How does a small protein grip a surface that is both greasy and acidic? The site considered here, on a DNA-binding response regulator from Alicyclobacillaceae, mixes phenylalanine, leucine and proline with a scattering of glutamates. A binder has to shield the nonpolar groups from water while leaving the carboxylates either solvated or suitably paired.

The target sequence is: MRVLLVEDEPGLIEFLTLELELQGVAVDVAPDGESGLALAREHPYDLLLVDIMLPGMNGIELCQAVRMFSNVPLIMLTARGSVADRVDGLNAGADDYLVKPFAIEELWARMRALRRRHEASSTTFRFGETTVQMDLHRVVYRGQDVDLTAREYDLLVYLLRHVNQTCSRNDLLERVWGFHTPGDTNVVDVYIGYLRQKLDPERKYIKTVRGQGYRLEVHDESP

The starting binder, a 64-residue miniprotein with two helices, is: MSRSERRDLERIMRRTVRRLRRLIRRLRRRFRRSGRINRSSRRRIRNLSRYLQRYVREFRRLLR

The predicted pose of the binder on its target:
């Protein structure tokens, strides 16, 4: 699991980073809303932890901005007694909130629960004339079943899990091929080509982001 | 605040304090073993120690 923590308090950053790493969670840290938004846009995270009280762009504004391009599970960290912030956070699209001061065990339980809920609710995806039914390992294009290799399928599912987010070639190589080596990422480019030939011949949805990687883009249809 | 909620909060906060103290002790052991002043380890210990103090203060305030 890879998590973005958007938090400006140095002690809380150290505590959460150390405790989550003990659970095998990879944690990136942004000290403000602007850098948090930039990281969330550039990297495919599995979950966001966002403090409401941030310098510059606050956590509610950050959540709103993220929701314009992603449905990534997001937990707000909030102060006790802030009813208005709870309502505003939920209206901005946060999935959960956690009142400070909190136990790390409660945070971890909420993180795992959101991951399970997100995965369960996202078993069927659609883009253009393609439908993917993950529970059936089934891909349909223009009403016809399409045979993907295991690797083509894993690549497609990863892009769908990170829809509207840029996935770097190194991230794709690591996450889809299981390699964390400074290796040849050309295999990623080849398999993107295979997916385009089968599902996106007009290149409307699977986009190359020059110098960065690939993104599956779906406009105006994502909740 | 109900008596049940207060009791649960106390338990959670005591557990968190214990974990923070354990992390600080672990970092201090690494620092001693290295035998050198490590700016990163000193900063991390300082940050956690300050957070622990704030956490205890807030814990006491909530329980009044």
């Amino acid at each position: 699991m890879r998590v973005l923590l958007v938090e400006d308090e140095p002690g809380l950053i150290e505590f959460l980073t150390l405790e989550l790493e003990l659970q095998g969670v990879a944690v990136d840290v942004a000290p403000d809303g602007e850098s948090g938004l930039a990281l969330a846009r550039e990297h495919p995270y599995d979950l966001l932890l966002v403090d409401i009280m941030l310098p510059g762009m606050n956590g509610i504004e950050l959540c709103q901005a993220v929701r314009m391009f992603s449905n990534v599970p997001l937990i707000m960290l909030t102060a006790r007694g802030s009813v208005a912030d709870r309502v505003d956070g939920l209206n901005a699209g946060a999935d959960d909130y956690l009142v400070k001061p909190f136990a790390i065990e409660e945070l971890w339980a909420r993180m795992r629960a959101l991951r399970r809920r997100h995965e369960a609710s996202s078993t069927t995806f659609r883009f253009g004339e393609t439908t993917v039914q993950m529970d059936l390992h089934r891909v349909v294009y223009r009403g016809q079943d399409v045979d993907l290799t295991a690797r083509e399928y894993d690549l497609l599912v990863y892009l769908l899990r990170h829809v509207n987010q840029t996935c770097s070639r190194n991230d794709l190589l690591e996450r889809v091929w299981g390699f964390h080596t400074p290796g040849d990422t050309n295999v990623v480019d080849v398999y993107i080509g295979y997916l385009r030939q089968k599902l996106d011949p007009e290149r409307k949805y699977i986009k190359t982001v020059r110098g960065q990687g690939y993104r599956l883009e779906v406009h105006d249809e994502s909740p | 605040m109900s008596r049940s909620e207060r009791r649960d909060l106390e338990r959670i906060m005591r557990r968190t304090v214990r974990r923070l103290r354990r992390l600080i002790r672990r970092l201090r052991r690494r620092f001693r073993r290295s035998g050198r002043i490590n700016r990163s380890s000193r900063r991390r210990i300082r940050n956690l120690s300050r957070y622990l103090q704030r956490y205890v203060r807030e814990f006491r305030r909530l329980l009044r």

Everything said here about structures and binding comes from computational prediction, with nothing measured at the bench.

On the target, a helix presents F15 and L18 among the acidic E14 and E19, with E9 just before it and a loop carrying P101, F102 and A103 nearby. The binder's first helix brings T16, L20 and L23 to target F15, and its second adds L48 and Y51. Binder R19, R44 and R54 form salt bridges with the glutamates. Each candidate is made from the baseline, meaning the best design so far, and compared with it.

Binding after the first pair of mutations, I12L/T16L, is predicted to remain comparable. Both sit on the binder's first helix. Position 12 extends its reach from target A103 to P101 and F102, and L16 adds P101 to the contact that threonine makes with F15. However, binder L23 leaves target L18, and binder Y55 loses its hydrogen bond to the backbone of target F102. Gains and losses may simply cancel, and the baseline stays as it is.

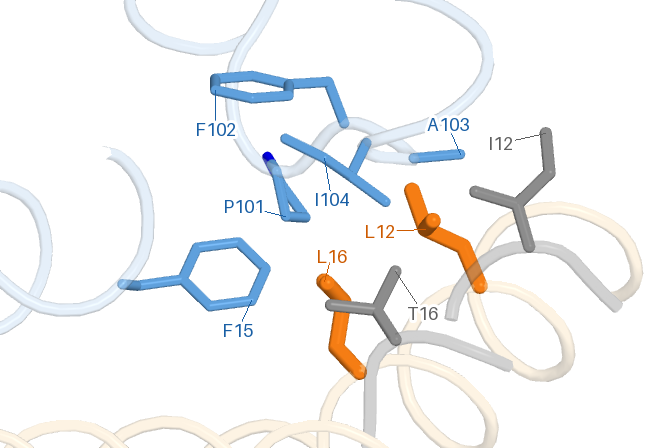
I12L/T16L beside target F15 and the P101 to I104 stretch, with old side chains in gray, new ones in orange and target residues in blue. Only one of the repeated predictions is pictured each time, with dashes for its possible hydrogen bonds; the text counts only contacts that most of the models share.

If S41N is introduced, binding is expected to stay about the same. Neither serine nor asparagine at this position on the second helix makes a lasting contact with the target. Exchanging small polar groups away from the interface plausibly matters little, and S41 stays.

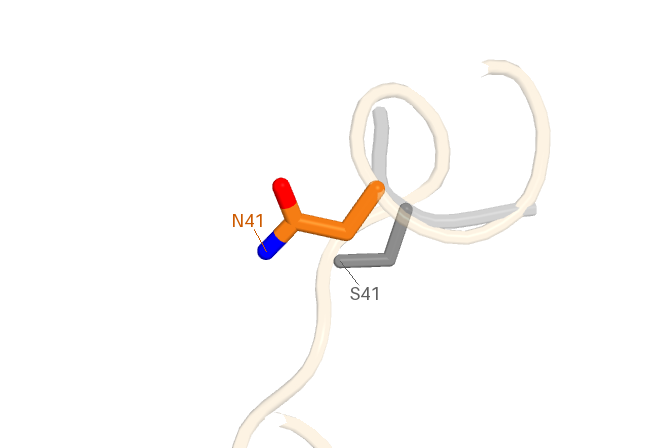
S41N, with no target residue near enough to be drawn.

The M1L/Y55D change sharply decreases predicted affinity, and the candidate has no reliable bound arrangement. In the baseline, M1 at the binder's tip only grazes target R80, while Y55 on the second helix rests against target P101 and hydrogen bonds to the F102 backbone. Aspartate would put a short, charged group beside a nonpolar loop on an already acidic surface. That makes it the likelier culprit, although the pair cannot be separated. Neither mutation is kept.

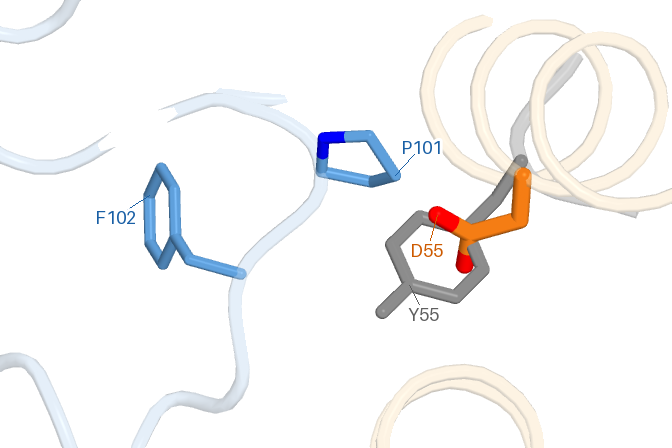
Y55D laid onto the baseline's pose, next to target P101 and F102.

Modelled binding after L52R/E58Q improves. On the second helix, position 52 has no steady partner before or after, but Q58 settles against target P101, a contact that glutamate does not hold. A neutral amide is probably easier to place against proline than a carboxylate. Both mutations also make the binder more positive, which may suit the acidic site. Either could be responsible, and both enter the baseline.

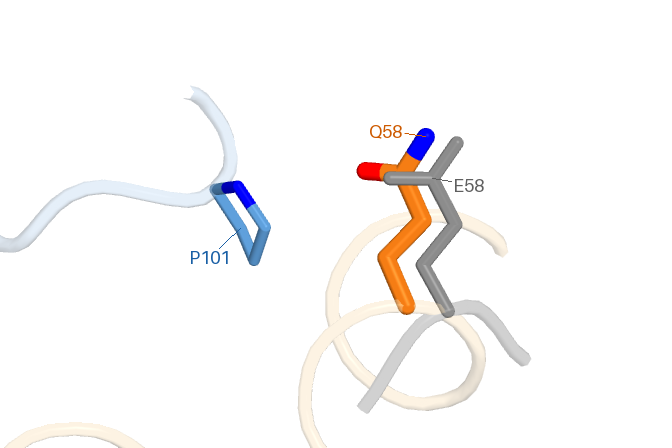
E58Q beside target P101.

If R44H/Q58I is introduced, binding is predicted to weaken greatly. Binder R44, on the second helix, lies along target E14 and forms a salt bridge with it. Histidine still touches E14 and offers a hydrogen bond, but it is shorter and usually uncharged. I58 keeps the contact with target P101. The lost charge pair is the most visible explanation, though the isoleucine may contribute, and the baseline retains R44 and Q58.

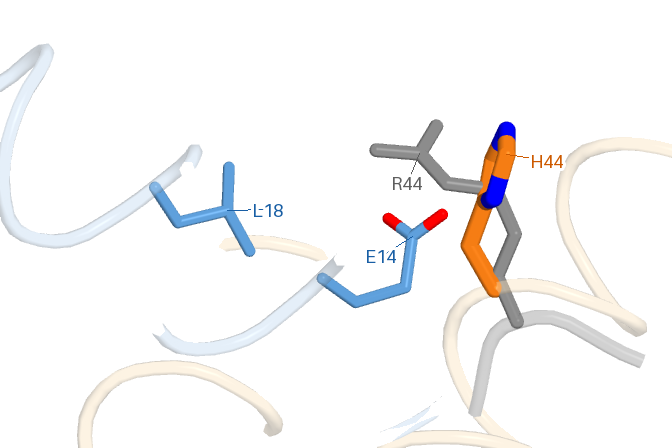
R44H with target E14 and L18.

The L23Y change leaves computed affinity essentially unaltered. From the first helix, tyrosine meets the same target residues as leucine, F15, L18 and E19, and adds a hydrogen bond to E19. An exposed glutamate already bonds well with water, so a new partner may bring little net benefit. The position appears to have room for a ring, but L23 stays.

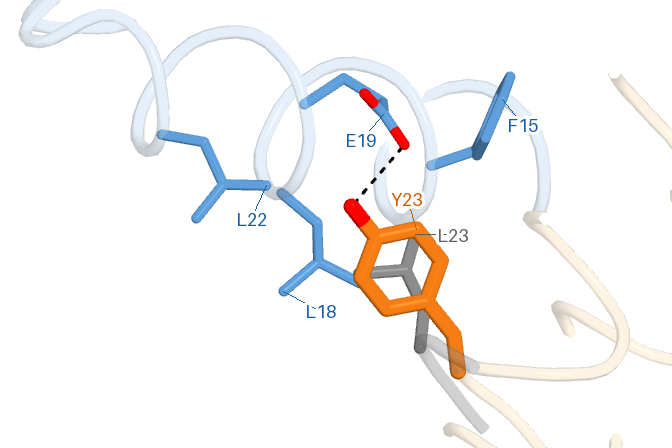
L23Y among target F15, L18, E19 and L22.

Predicted binding after L63M remains comparable. Neither side chain at this position near the binder's C-terminus engages the target steadily. Neighboring binder L62 slips away from target P101 without an evident cost, and the mutation is not carried forward.

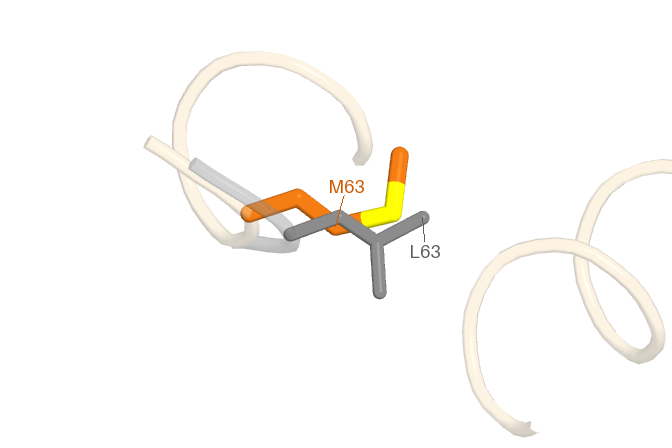
L63M, with no target residue within drawing distance.

If L20A/N47I is introduced, binding is expected to weaken. A20 on the first helix still touches target F15, though a methyl group can cover much less of the ring than leucine can. On the second helix, I47 adds target E14 to asparagine's contact with P10. Binder L9 and I12 gain contacts on the target's P101 loop, but Y51 loses target E9, Q58 loses P101, and the Y55 hydrogen bond disappears. Thinner packing around F15 may be letting the helices shift. The baseline is unchanged.

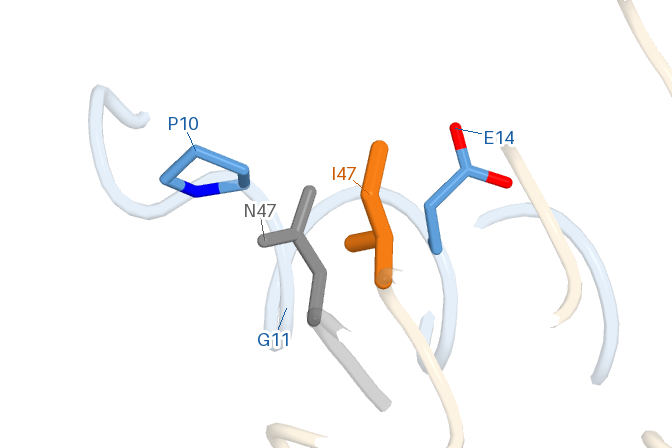
N47I near target P10, G11 and E14.

The L20Y/Y51F change greatly decreases predicted affinity, leaving no trustworthy model of the complex. Both original binder residues touch target F15, and Y51 also lies across E9, G11 and L12. Tyrosine at 20 could crowd F15, while phenylalanine at 51 removes a hydroxyl near an acidic edge. With both altered at once, we cannot say which matters more, and both are dropped.

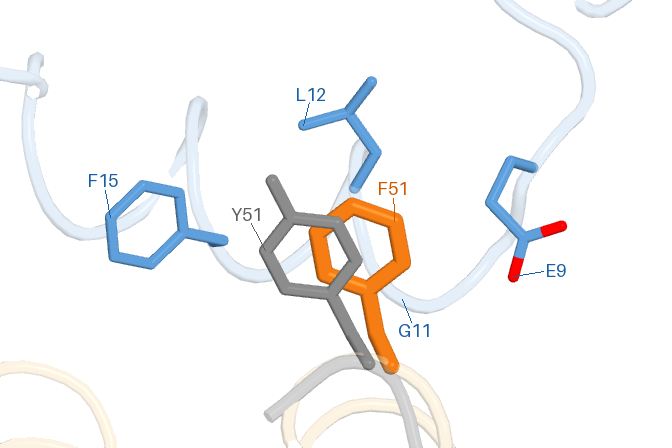
Y51F facing target E9, G11, L12 and F15.

Computed binding after T16K/Y51W deteriorates severely, again without a dependable placement of the binder. Lysine brings a charge to where binder T16 meets the nonpolar ring of target F15. Tryptophan asks the surface over target G11 and L12 to accept a wider ring than tyrosine's. Either could disrupt this patch, and neither is retained.

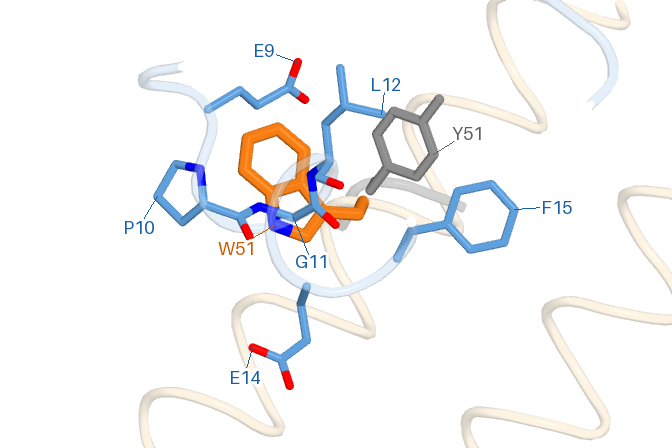
Y51W superimposed on the baseline's pose, with target E9 to L12, E14 and F15.

If L48Y is introduced, binding is predicted to weaken drastically, and the binder finds no convincing position on the target. This single mutation is easier to interpret. L48 reaches from the second helix to target E14 and F15, in the middle of the interface. A long, rigid ring with a polar tip probably cannot fit the space that leucine fills. L48 stays.

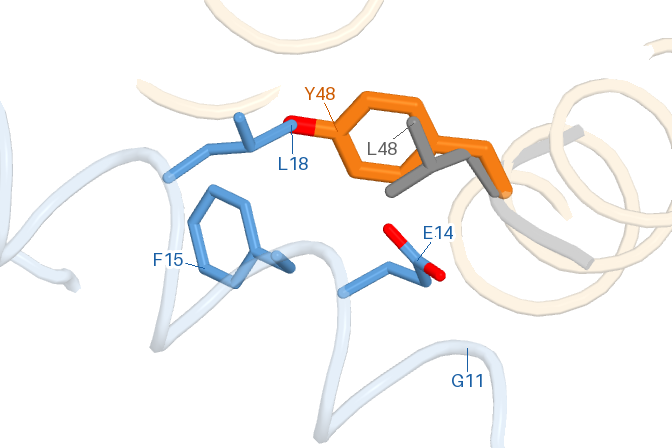
L48Y surrounded by target G11, E14, F15 and L18.

The L27G/L48K change also decreases expected affinity by a wide margin, with no well-defined complex. Binder L27 only brushes target L18, but glycine tends to destabilize a helix. Lysine at 48 might seem a good partner for target E14, yet it would also bring charge against F15. Together with the previous candidate, this suggests that position 48 prefers a compact nonpolar group, although the glycine confounds the test. Both mutations are discarded.

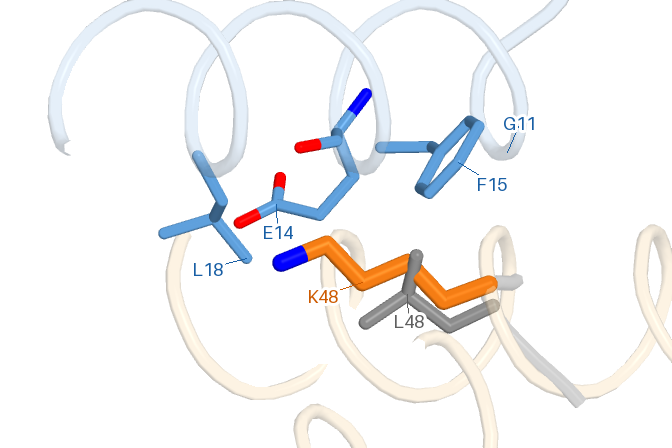
L48K placed in the baseline's pose beside target G11, E14, F15 and L18.

Modelled binding after L62F deteriorates. Near the end of the second helix, leucine nestles against target R80 and P101, whereas phenylalanine keeps no steady contact. The flat ring presumably fits this edge less well than a branched chain, so extra hydrophobic bulk buys nothing. The baseline keeps L62.

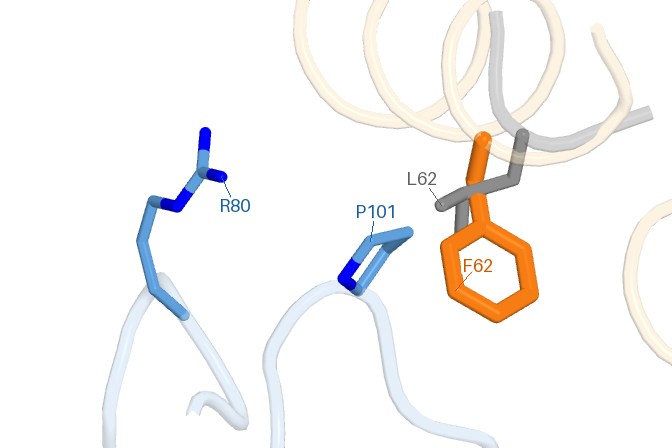
L62F near target R80 and P101.

If Y51H/F59H is introduced, binding is expected to weaken. H51 holds on to target G11, L12 and F15 but no longer reaches E9, and H59 gives up the contact that binder F59 makes with target P101. Binder Q58 also leaves P101 and the Y55 hydrogen bond is lost, while I12 and L48 pick up target F102 and L18, respectively. Smaller, more polar rings probably cover these nonpolar surfaces less effectively. Neither histidine is kept.

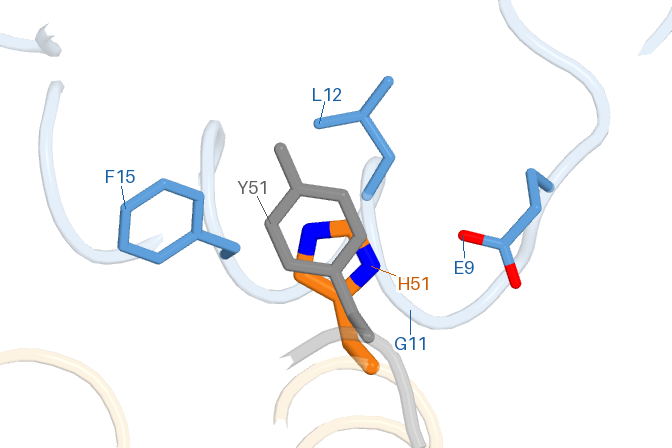
Y51H over target E9, G11, L12 and F15.

The T16L/R26M change increases predicted affinity. On the first helix, L16 keeps the contact with target F15 and offers it a wholly nonpolar surface. Where R26 only skims target L22, methionine lies against both L18 and L22, extending the hydrophobic interface. Binder L9 gains target R80 and P101, I12 moves from A103 to P101, and R19 gives up I104 and its salt bridge to E105. T16L gave no net gain earlier, which points toward M26, but it then had a different partner and baseline, so the credit remains shared. Both mutations are carried forward.

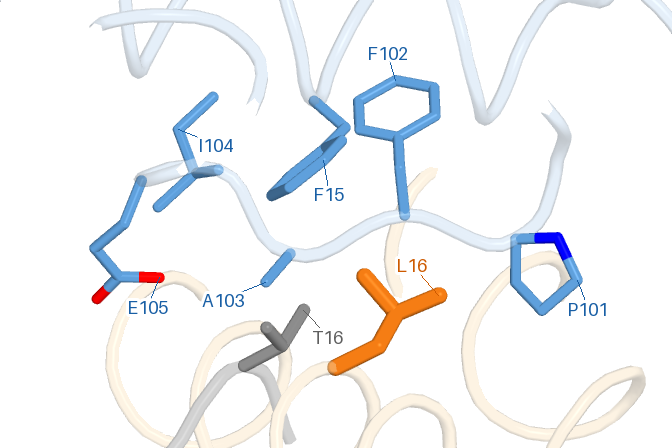
T16L with target F15 and the stretch from P101 to E105.

Computed binding after Y51H, now made alone, deteriorates. Histidine keeps target G11, L12 and F15 and replaces tyrosine's packing against E9 with a hydrogen bond. Elsewhere, binder L16 gains target F102, while L9 loses R80 and R44 loses a salt bridge to E21. The new hydrogen bond evidently does not compensate. Every replacement tried at 51 belongs to a poorer candidate, suggesting that tyrosine's size and hydroxyl together suit this spot, though only histidine is tested in isolation. Y51 stays.

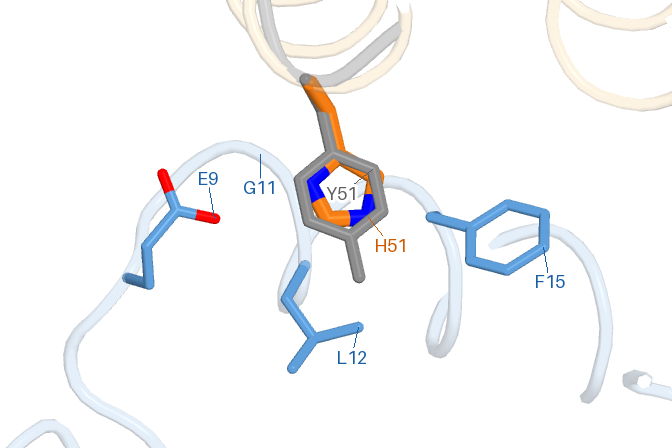
Y51H as a single mutation, with target E9, G11, L12 and F15.

If R19W/N47L is introduced, binding is predicted to weaken severely, and no credible bound structure emerges. Tryptophan removes the salt bridge between binder R19 and target E19 and puts a bulky ring beside that carboxylate. Leucine replaces the polar N47 next to target P10. The lost charge pair is a reasonable suspect, but both candidates with a hydrophobic residue at 47 fare poorly, so that position may matter too. Both mutations are dropped.

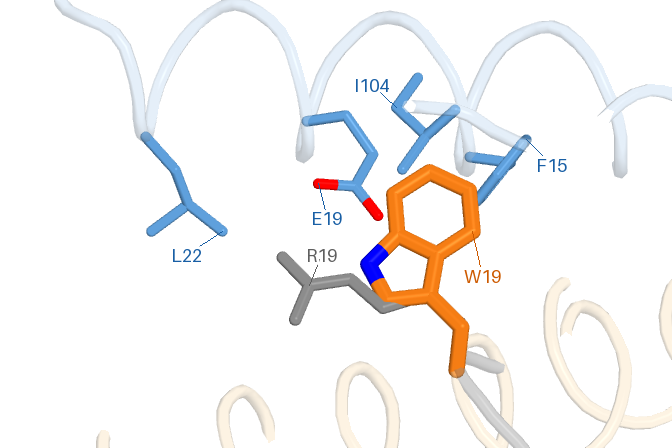
R19W overlaid on the baseline's pose, near target F15, E19, L22 and I104.

The Y55M change increases modelled affinity. In this baseline, binder Y55 touches target P101 but no longer hydrogen bonds to the F102 backbone. Methionine has no steady target contact, and binder I12 loses P101 as well, so the contacts do not explain the gain. A flexible, neutral chain that favors helices may help the binder settle in a way aspartate would not, but that is conjecture. The mutation is kept.

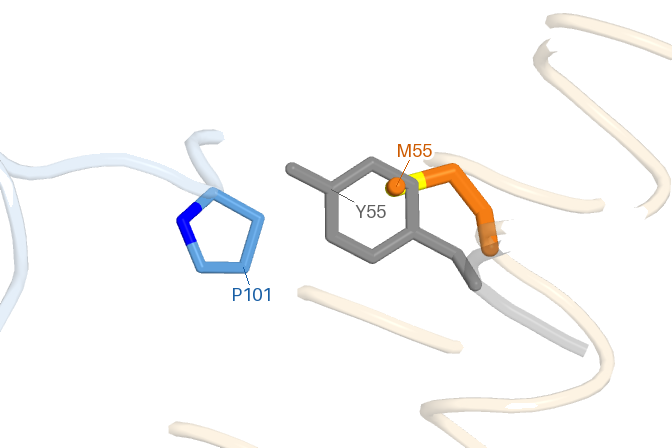
Y55M beside target P101.

The best design overall therefore carries T16L/R26M/L52R/Y55M/E58Q. It is predicted to bind far better than the start, with a confidently modelled interface.

Its sequence is: MSRSERRDLERIMRRLVRRLRRLIRMLRRRFRRSGRINRSSRRRIRNLSRYRQRMVRQFRRLLR

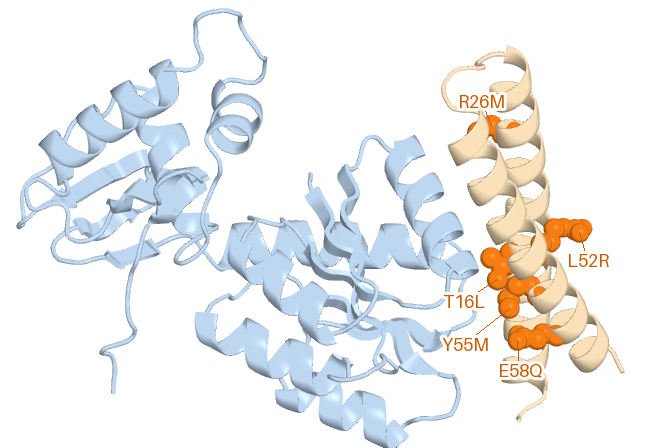
The final complex, with the target in pale blue, the binder in pale orange and the side chains that differ from the start as orange spheres.

For this target, the predictions favor a nonpolar core around F15, supplied by leucines at binder positions 16, 20, 23 and 48, with Y51 lying over target G11 and L12. Position 23 also accepts tyrosine, whereas 48 and 51 appear demanding. Binder M26 and L27 extend the core onto target L18, with M26 also reaching L22, and L9, I12 and M13 cover the P101 and F102 loop. Around the edge, the favored design has arginines meeting target glutamates: R19 with E19, R43 and R44 with E14, R44 also with E21, and R54 with E9. It keeps a polar residue at 47, neutral residues at 55 and 58, and leucine at 62.

The same predictions argue against charge next to target F15, acidic groups facing P101, larger rings at binder positions 20, 48, 51 and 62, and giving up the salt bridges of R19 or R44, though several of these warnings rest on paired mutations. They favor a close nonpolar fit bordered by complementary charge, and give little reward for an extra hydrogen bond on its own.